A minibinder against a bacterial FHA domain

The target, from a bacterial FHA domain-containing protein: MVKLVLSFQGVLVREYALDRPVLTIGRHQENDIVIDHMGVSGTHARVAVDGQSVILTDLRSTNGTYVNGHRVTEAELRPNDWISIGKHILTFKAGAR

The starting binder, 78 residues long: SAVRRREPYTPAEREYVPEVLLDFLAPEAAELIREGREEEAVRRLRAQLARMRDVFSPEELEEIFRANLREARRLARQ

Modelled complex:
Amino acid sequence: MVKLVLSFQGVLVREYALDRPVLTIGRHQENDIVIDHMGVSGTHARVAVDGQSVILTDLRSTNGTYVNGHRVTEAELRPNDWISIGKHILTFKAGAR
Amino acid sequence: SAVRRREPYTPAEREYVPEVLLDFLAPEAAELIREGREEEAVRRLRAQLARMRDVFSPEELEEIFRANLREARRLARQ
Repeated sequence: MVKLVLSFQGVLVREYALDRPVLTIGRHQENDIVIDHMGVSGTHARVAVDGQSVILTDLRSTNGTYVNGHRVTEAELRPNDWISIGKHILTFKAGAR
Repeated sequence: SAVRRREPYTPAEREYVPEVLLDFLAPEAAELIREGREEEAVRRLRAQLARMRDVFSPEELEEIFRANLREARRLARQ
């Protein structure tokens, strides 16, 4: 089971199962993971599941996408990586149930 | 693979990341402190901050650590 756990100021907002090959992240409601905050681009980033790999890609966002404090263009996610987008955190979970 | 390339940290990023960390890490540490597990809270804070040792100096990481522990203690008393 792989998922992204969205939090804001340390509080759980929602969990998103990565149950599709590609999920988009952004402010617009068309995104699979919607972060409705002014510091988030309309279509900010995407996560792609490719076999056993989960790849995060920044889609030329205004404020950037960060993994464990590092600004990234593209990164393979590892369990418990934290992704920051604006003031929101997405934590990657991949475990046996 | 990890990050494709390591990007230099801008002045704005150096301000942004500590603010986000405070909002993210201190509440989790506070929960552990309320449970009487402050030594574990300290250990986890240090482990998380160690992930950024190539972005922040040891002195900066210590300042960020102290800010997070202070906030966690404050939150735990609420």

The starting site includes the target's strand residues W82, S84 and I89 and its loop residues Y66, G69, H70 and R71. The binder's first helix lies across Y66, W82 and I89, while its second helix meets N68, G69 and H70. All structures and binding outcomes here come from computation, and none has been measured. Each mutant is made from the working design, the best binder so far, and compared with it.

Relative to the starting design, M52Q is predicted to weaken the association. M52, in the binder's second helix, rests against target G69, and with glutamine there the complex has no reliable pose. Glycine leaves its backbone exposed, and a flexible, nonpolar methionine probably covers that surface better than an amide that prefers water.

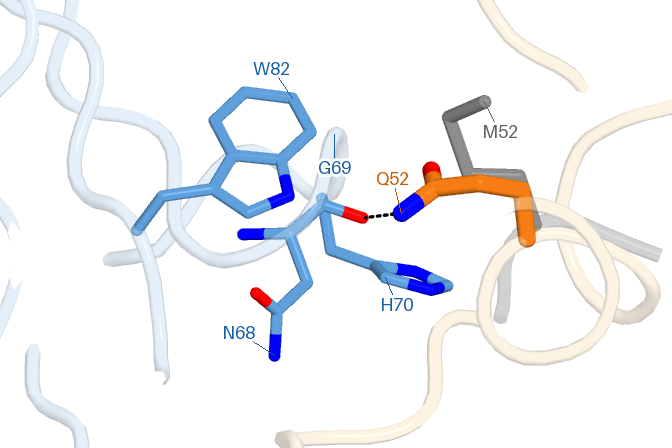
M52Q near target G69 and H70, with the old side chain gray, the new one orange and target residues blue. These views use one predicted model apiece and draw its polar contacts as dashes; the text follows the consensus of the predictions, so the two can differ.

Within the binder, V17N decreases the computed affinity. V17, in the first helix, lies against the ring of target Y66, and the mutant cannot be placed with confidence. Asparagine is similar in size but polar and poor at forming helices, and either property could account for the loss.

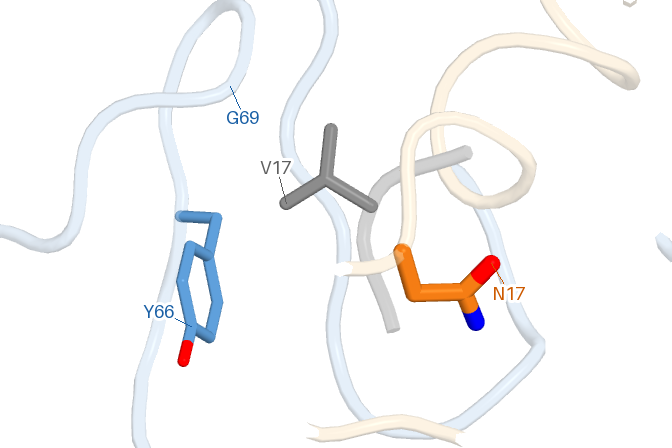
V17N beside target Y66 and G69.

When E7A+F24M+M52H is applied, modelled binding weakens. Binder E7 has no steady partner, but F24 covers target W82 and I89, and M52 covers G69. No dependable pose emerges. Two hydrophobic contacts are altered together, so the cost cannot be assigned to either.

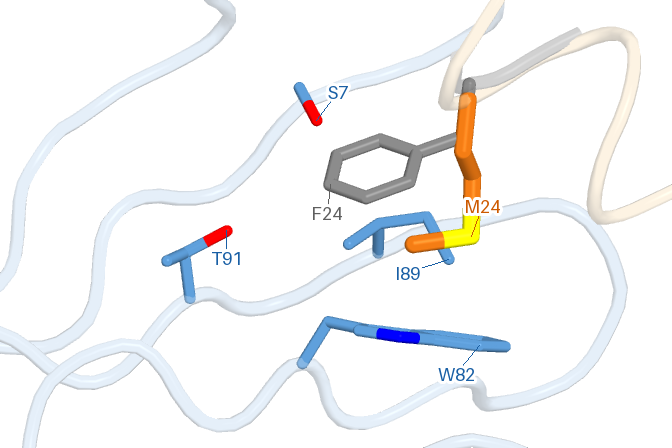
F24M near target W82, I89 and T91.

Against the working design, F24K+L25F is predicted to win on binding by a wide margin. Lysine keeps the old phenylalanine's contacts with target W82 and I89, as its long hydrocarbon stem allows. F25 reaches W82, where leucine had no lasting contact. Binder V20 also settles against target W82 and S84, although D23 loses its backbone hydrogen bond to target G10. Fuller enclosure of the tryptophan is a plausible cause, but neither mutation is tested alone. Both enter the working design.

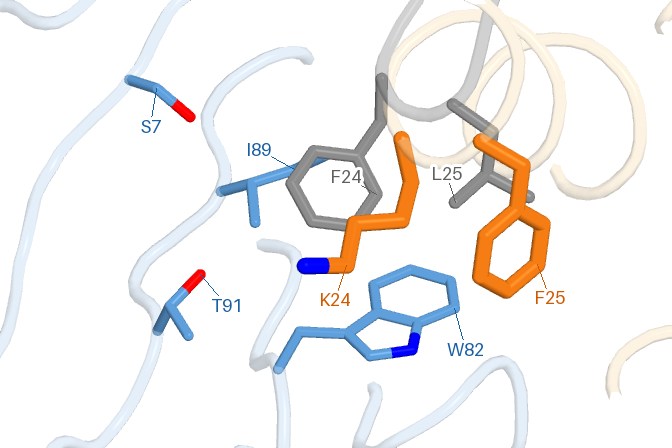
F24K+L25F with target W82, I89 and T91.

Put simply, R5Q+K24M is expected to make the binder stick far less tightly. Binder R5 only grazes target H70 and R71, whereas K24 lies on W82 and I89. The mutant has no trustworthy pose. Methionine could supply similar packing, so the loss of positive charge at either position may matter.

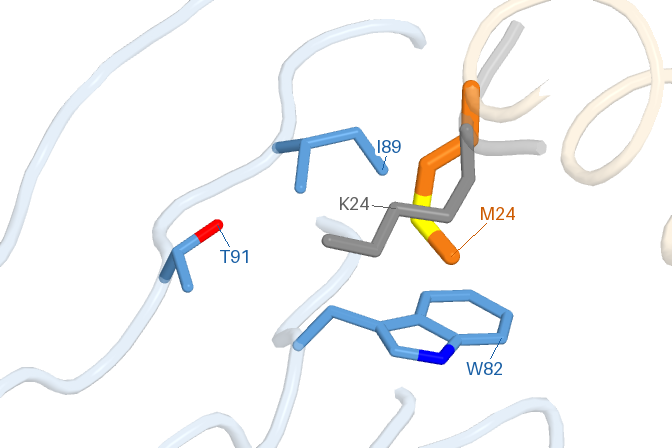
K24M near target W82, I89 and T91.

The modelled interaction between the target and the V20I+D54G+V55I mutant suffers. I20 keeps target W82 and S84 but trades I89 for Y66. G54 gives up the aspartate's hydrogen bond to target H70, while I55 presses more fully on that histidine than valine does. The binder shifts, gaining some peripheral contacts but breaking the hydrogen bonds from its E13 to target Y66 and from its Y16 to target S84. The added bulk may displace the helix from these polar anchors.

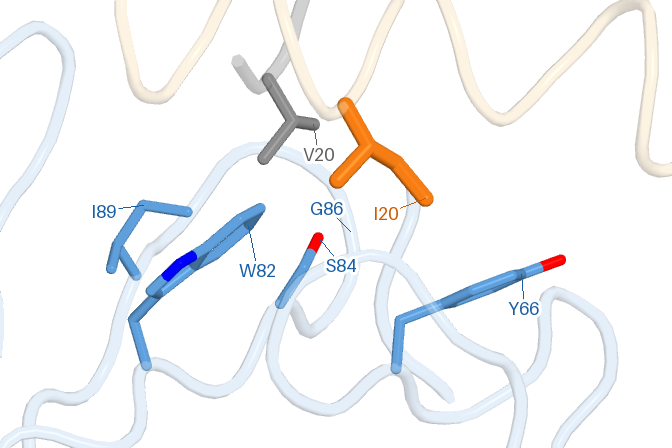
V20I among target Y66, W82, S84 and I89.

Relative to the working design, Y9M+R51H greatly weakens the predicted association. Binder Y9, in the loop before the first helix, hydrogen-bonds to the backbone of target G69, and R51 only brushes H70. The mutant's placement is uncertain. Methionine lacks the tyrosine hydroxyl, making it the likelier culprit, though the two changes are not separated.

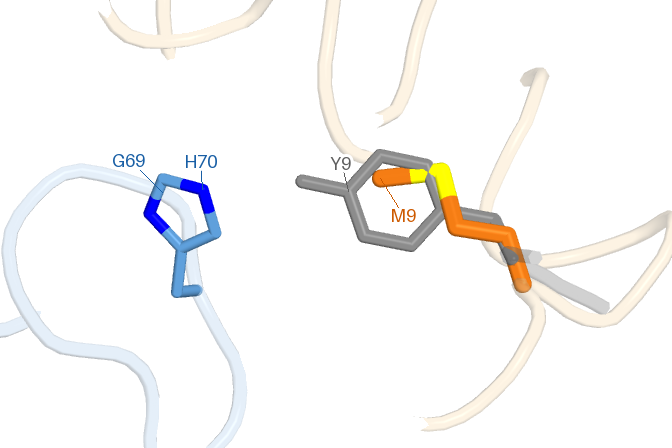
Y9M near target G69 and H70.

Within the binder, R5K+K24D+V55A sharply decreases the expected affinity and leaves no reliable pose. Binder R5 and V55 make only glancing contacts around target H70. K24D looks the most disruptive, since it replaces the long stem lying on target W82 and I89 with a short acid that is costly to bury.

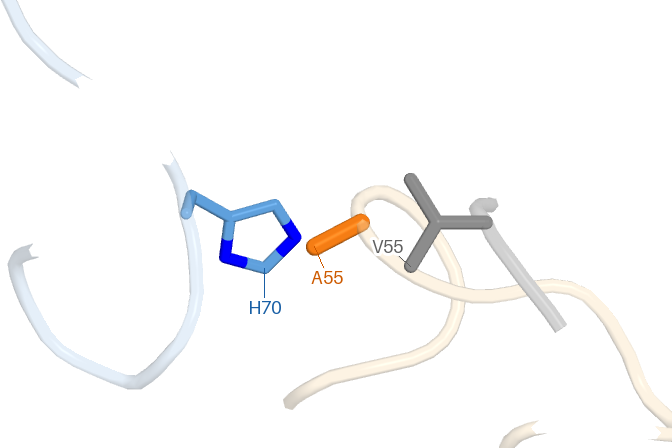
V55A beside target H70.

When E13T is applied, predicted binding weakens greatly. E13, in the binder's first helix, packs against and hydrogen-bonds to target Y66 and forms a salt bridge with R71. The threonine mutant finds no convincing pose. Threonine is short, branched and neutral, which suggests that this position needs an acid able to reach the target's tyrosine or arginine.

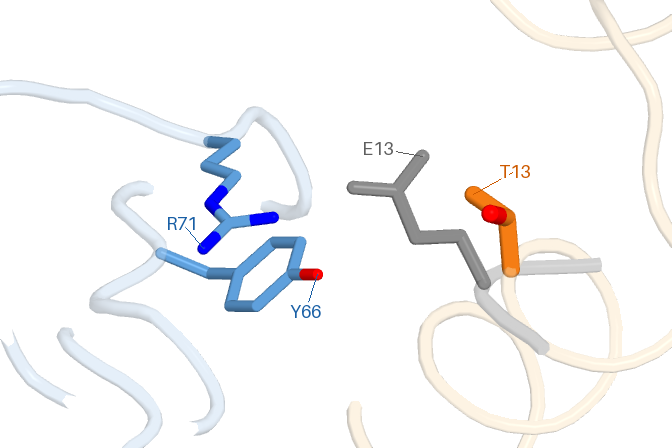
E13T near target Y66 and R71.

Against the working design, E13L+Y16N+L21P likely loses heavily on binding, and its pose is unresolved. Leucine removes the acid facing target R71. Asparagine removes the ring of binder Y16, which lies on target Y66 and G86 and hydrogen-bonds to S84 and the G86 backbone. Proline replaces a leucine touching target W82 and may kink the helix. Any of these could suffice.

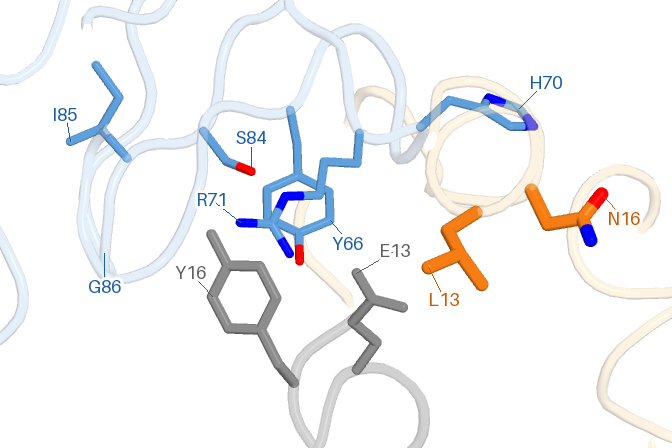
Y16N and E13L near target Y66, R71, S84 and G86.

Put simply, Y16R+V20L+M52L makes the binder stick far less tightly in the model. The mutations alter the tyrosine against target Y66, S84 and G86, the valine against W82, S84 and I89, and the methionine against G69 and H70. No credible pose remains. Both leucines preserve hydrophobicity, but they change the shape, and arginine is an unlikely match for the tyrosine's rigid fit.

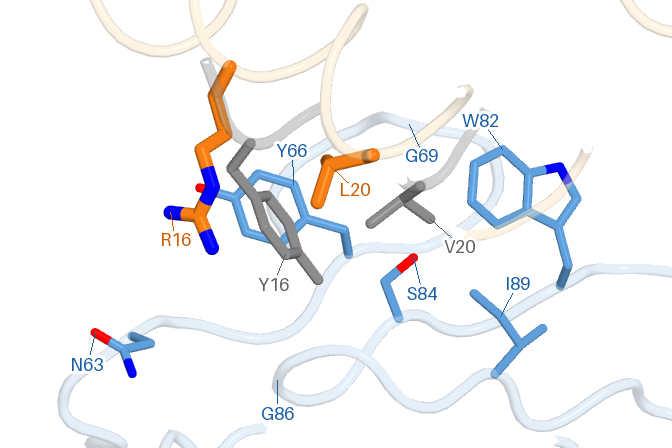
V20L and Y16R near target Y66, W82, S84 and G86.

The computed interaction between the target and the Y16T mutant suffers badly. Threonine makes no steady contact, so the packing on target Y66 and G86 and the hydrogen bonds to S84 and G86 all disappear. Binder V20 also loses touch with target S84. This single mutation isolates Y16: a hydroxyl alone is evidently insufficient without the ring that positions it and fills the space.

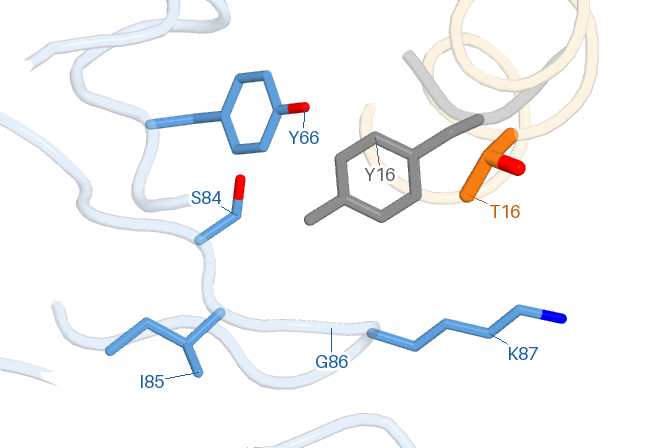
Y16T near target Y66, S84 and G86.

Relative to the working design, R51Q strengthens the predicted association. The arginine, in the binder's second helix, by now scarcely reaches target H70, and glutamine has no steady partner. Elsewhere, binder K24 gains a hydrogen bond to target T91. The local contacts do not explain the improvement, which may reflect a small adjustment of the whole binder. R51Q is carried forward.

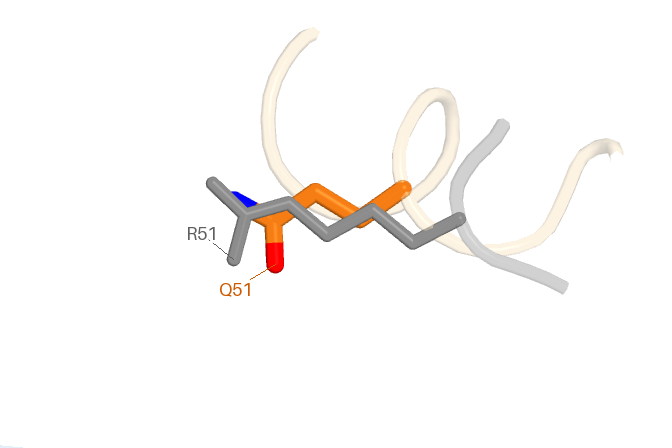
R51Q, with no target residue close enough to be drawn.

Within the binder, S1M+V55I greatly decreases the modelled affinity. Neither serine nor methionine at the N-terminus holds onto the target, and isoleucine sits against target H70 as valine does. The hydrogen bond from binder K24 to target T91 is lost, but that seems little to explain so large a drop.

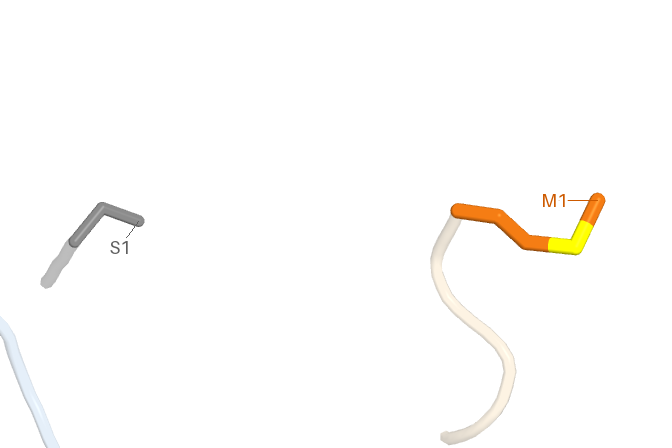
S1M, with no target residue close enough to be drawn.

When S1M is applied alone, computed binding again weakens greatly, so V55I is not needed for the preceding loss. Position 1 has no lasting target contact before or after. The terminus matters to the prediction in a way that its contacts do not reveal.

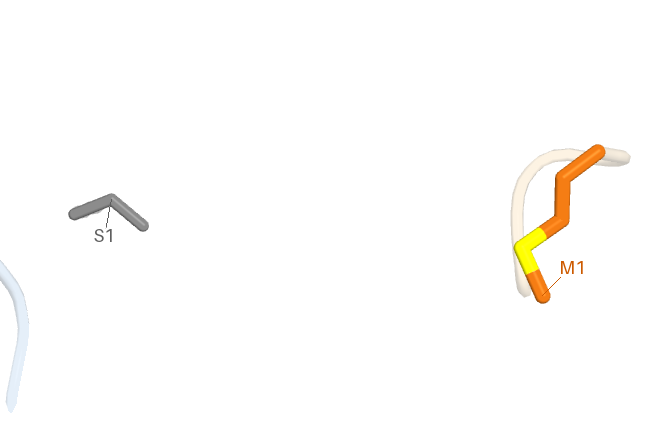
S1M, shown without target residues because none lies close enough.

Against the working design, S1H+R5K+E19Q likely loses on binding. Binder positions 1 and 5 stay free of steady contacts. E19, in the first helix, forms a salt bridge with target K87, which neutral glutamine does not replace. That is the visible cost, although position 1 has already proved sensitive without touching the target.

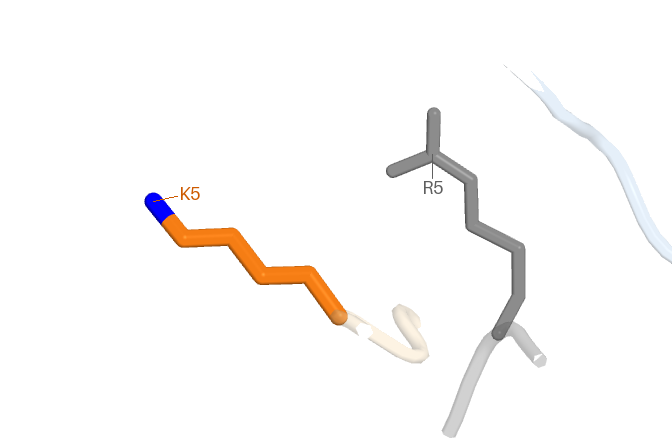
R5K, with no target residue close enough to be drawn.

Put simply, R5A+E13D+P18A is predicted to make the binder stick more tightly. Where arginine had no steady partner, A5 packs against target R71 and pairs with it backbone to backbone. D13 gives up the glutamate's contacts with target Y66 and forms a salt bridge with R71, while position 18 remains out of contact. The binder's N-terminus now lies along a target strand: S1 and V3 make backbone hydrogen bonds with target E76 and T73, and A2 rests on A75.

Some contacts go, including the hydrogen bonds from binder Y9 to target G69 and from binder K24 to target T91. The new strand pairing probably outweighs them. Removing an arginine beside target R71 may let the chain approach, but no mutant isolates that effect. All three mutations join the working design.

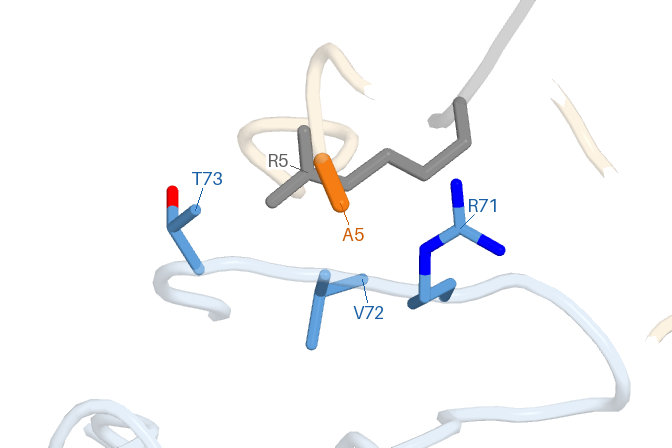
R5A beside target R71, V72 and T73.

The predicted interaction between the target and the S1R+A5M+E7G mutant suffers. R1 exchanges the backbone bond to target E76 for a salt bridge with D81, while lying against the like-charged R78. M5 leaves target R71 for H70, and G7 loses the backbone hydrogen bond to R71. Binder V3 also lets go of target T73 and E74. The strand pairing comes apart, and the new side-chain contacts apparently cannot compensate.

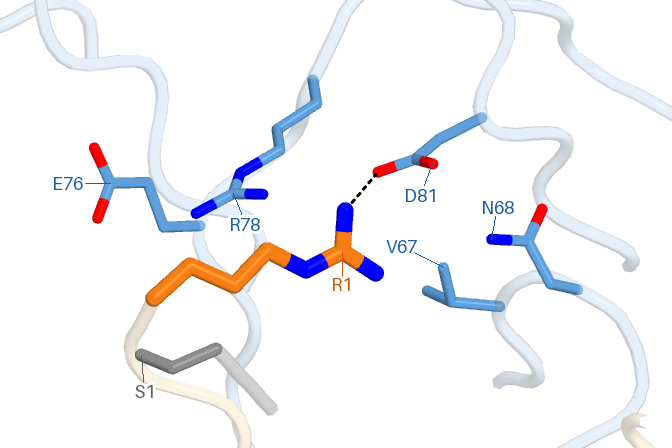
S1R near target E76, R78 and D81.

Relative to the working design, A5V+Y9F+K24M greatly weakens the computed association. V5 pairs with the backbone of target T73 and E74 instead of R71, and the pose shifts, displacing binder S1, A2 and V3 from their partners. F9 loses the tyrosine's hydrogen bond and packing with target R71 and only skims G69. M24 still covers target W82 and I89. The strand seems to slip out of register, though which mutation drives this is unresolved.

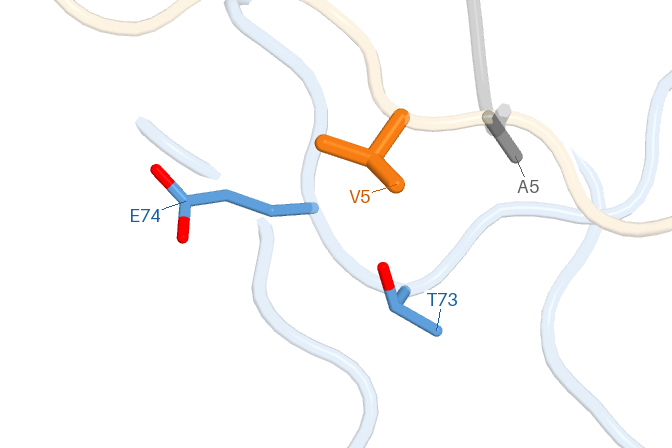
A5V beside target T73 and E74.

The best design overall carries R5A+E13D+P18A+F24K+L25F+R51Q. It has a confidently modelled interface and is predicted to bind far better than the starting design.

Its sequence: SAVRAREPYTPADREYVAEVLLDKFAPEAAELIREGREEEAVRRLRAQLAQMRDVFSPEELEEIFRANLREARRLARQ

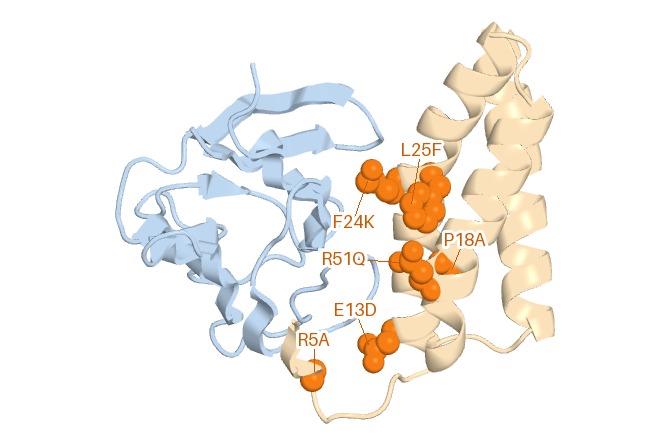
The final complex, with the target pale blue, the binder pale orange and side chains that differ from the start as orange spheres.

The predictions favor a binder that covers the target's aromatic residues and extends its strand. Around target Y66, S84 and G86, they call for tyrosine at binder position 16 and a compact hydrophobic residue at 17. Target W82 is best enclosed by V20, L21, K24 and F25, with the lysine stem also covering I89. Target R71 suits an acid at binder position 13, tyrosine at 9 and a small residue at 5, beside an N-terminus that pairs with target T73 through E76. In the second helix, the favored arrangement has M52 over target G69 and H70, D54 hydrogen-bonded to H70, and glutamine rather than arginine at 51.

The predictions disfavor shrinking Y16, removing the acid at 13, and placing polar residues at 17 or 52. Bulkier residues at position 1 also fare poorly. So does every mutant that replaces K24 or Y9 or enlarges V20 or A5, although those positions always change alongside others and the evidence for each is less direct.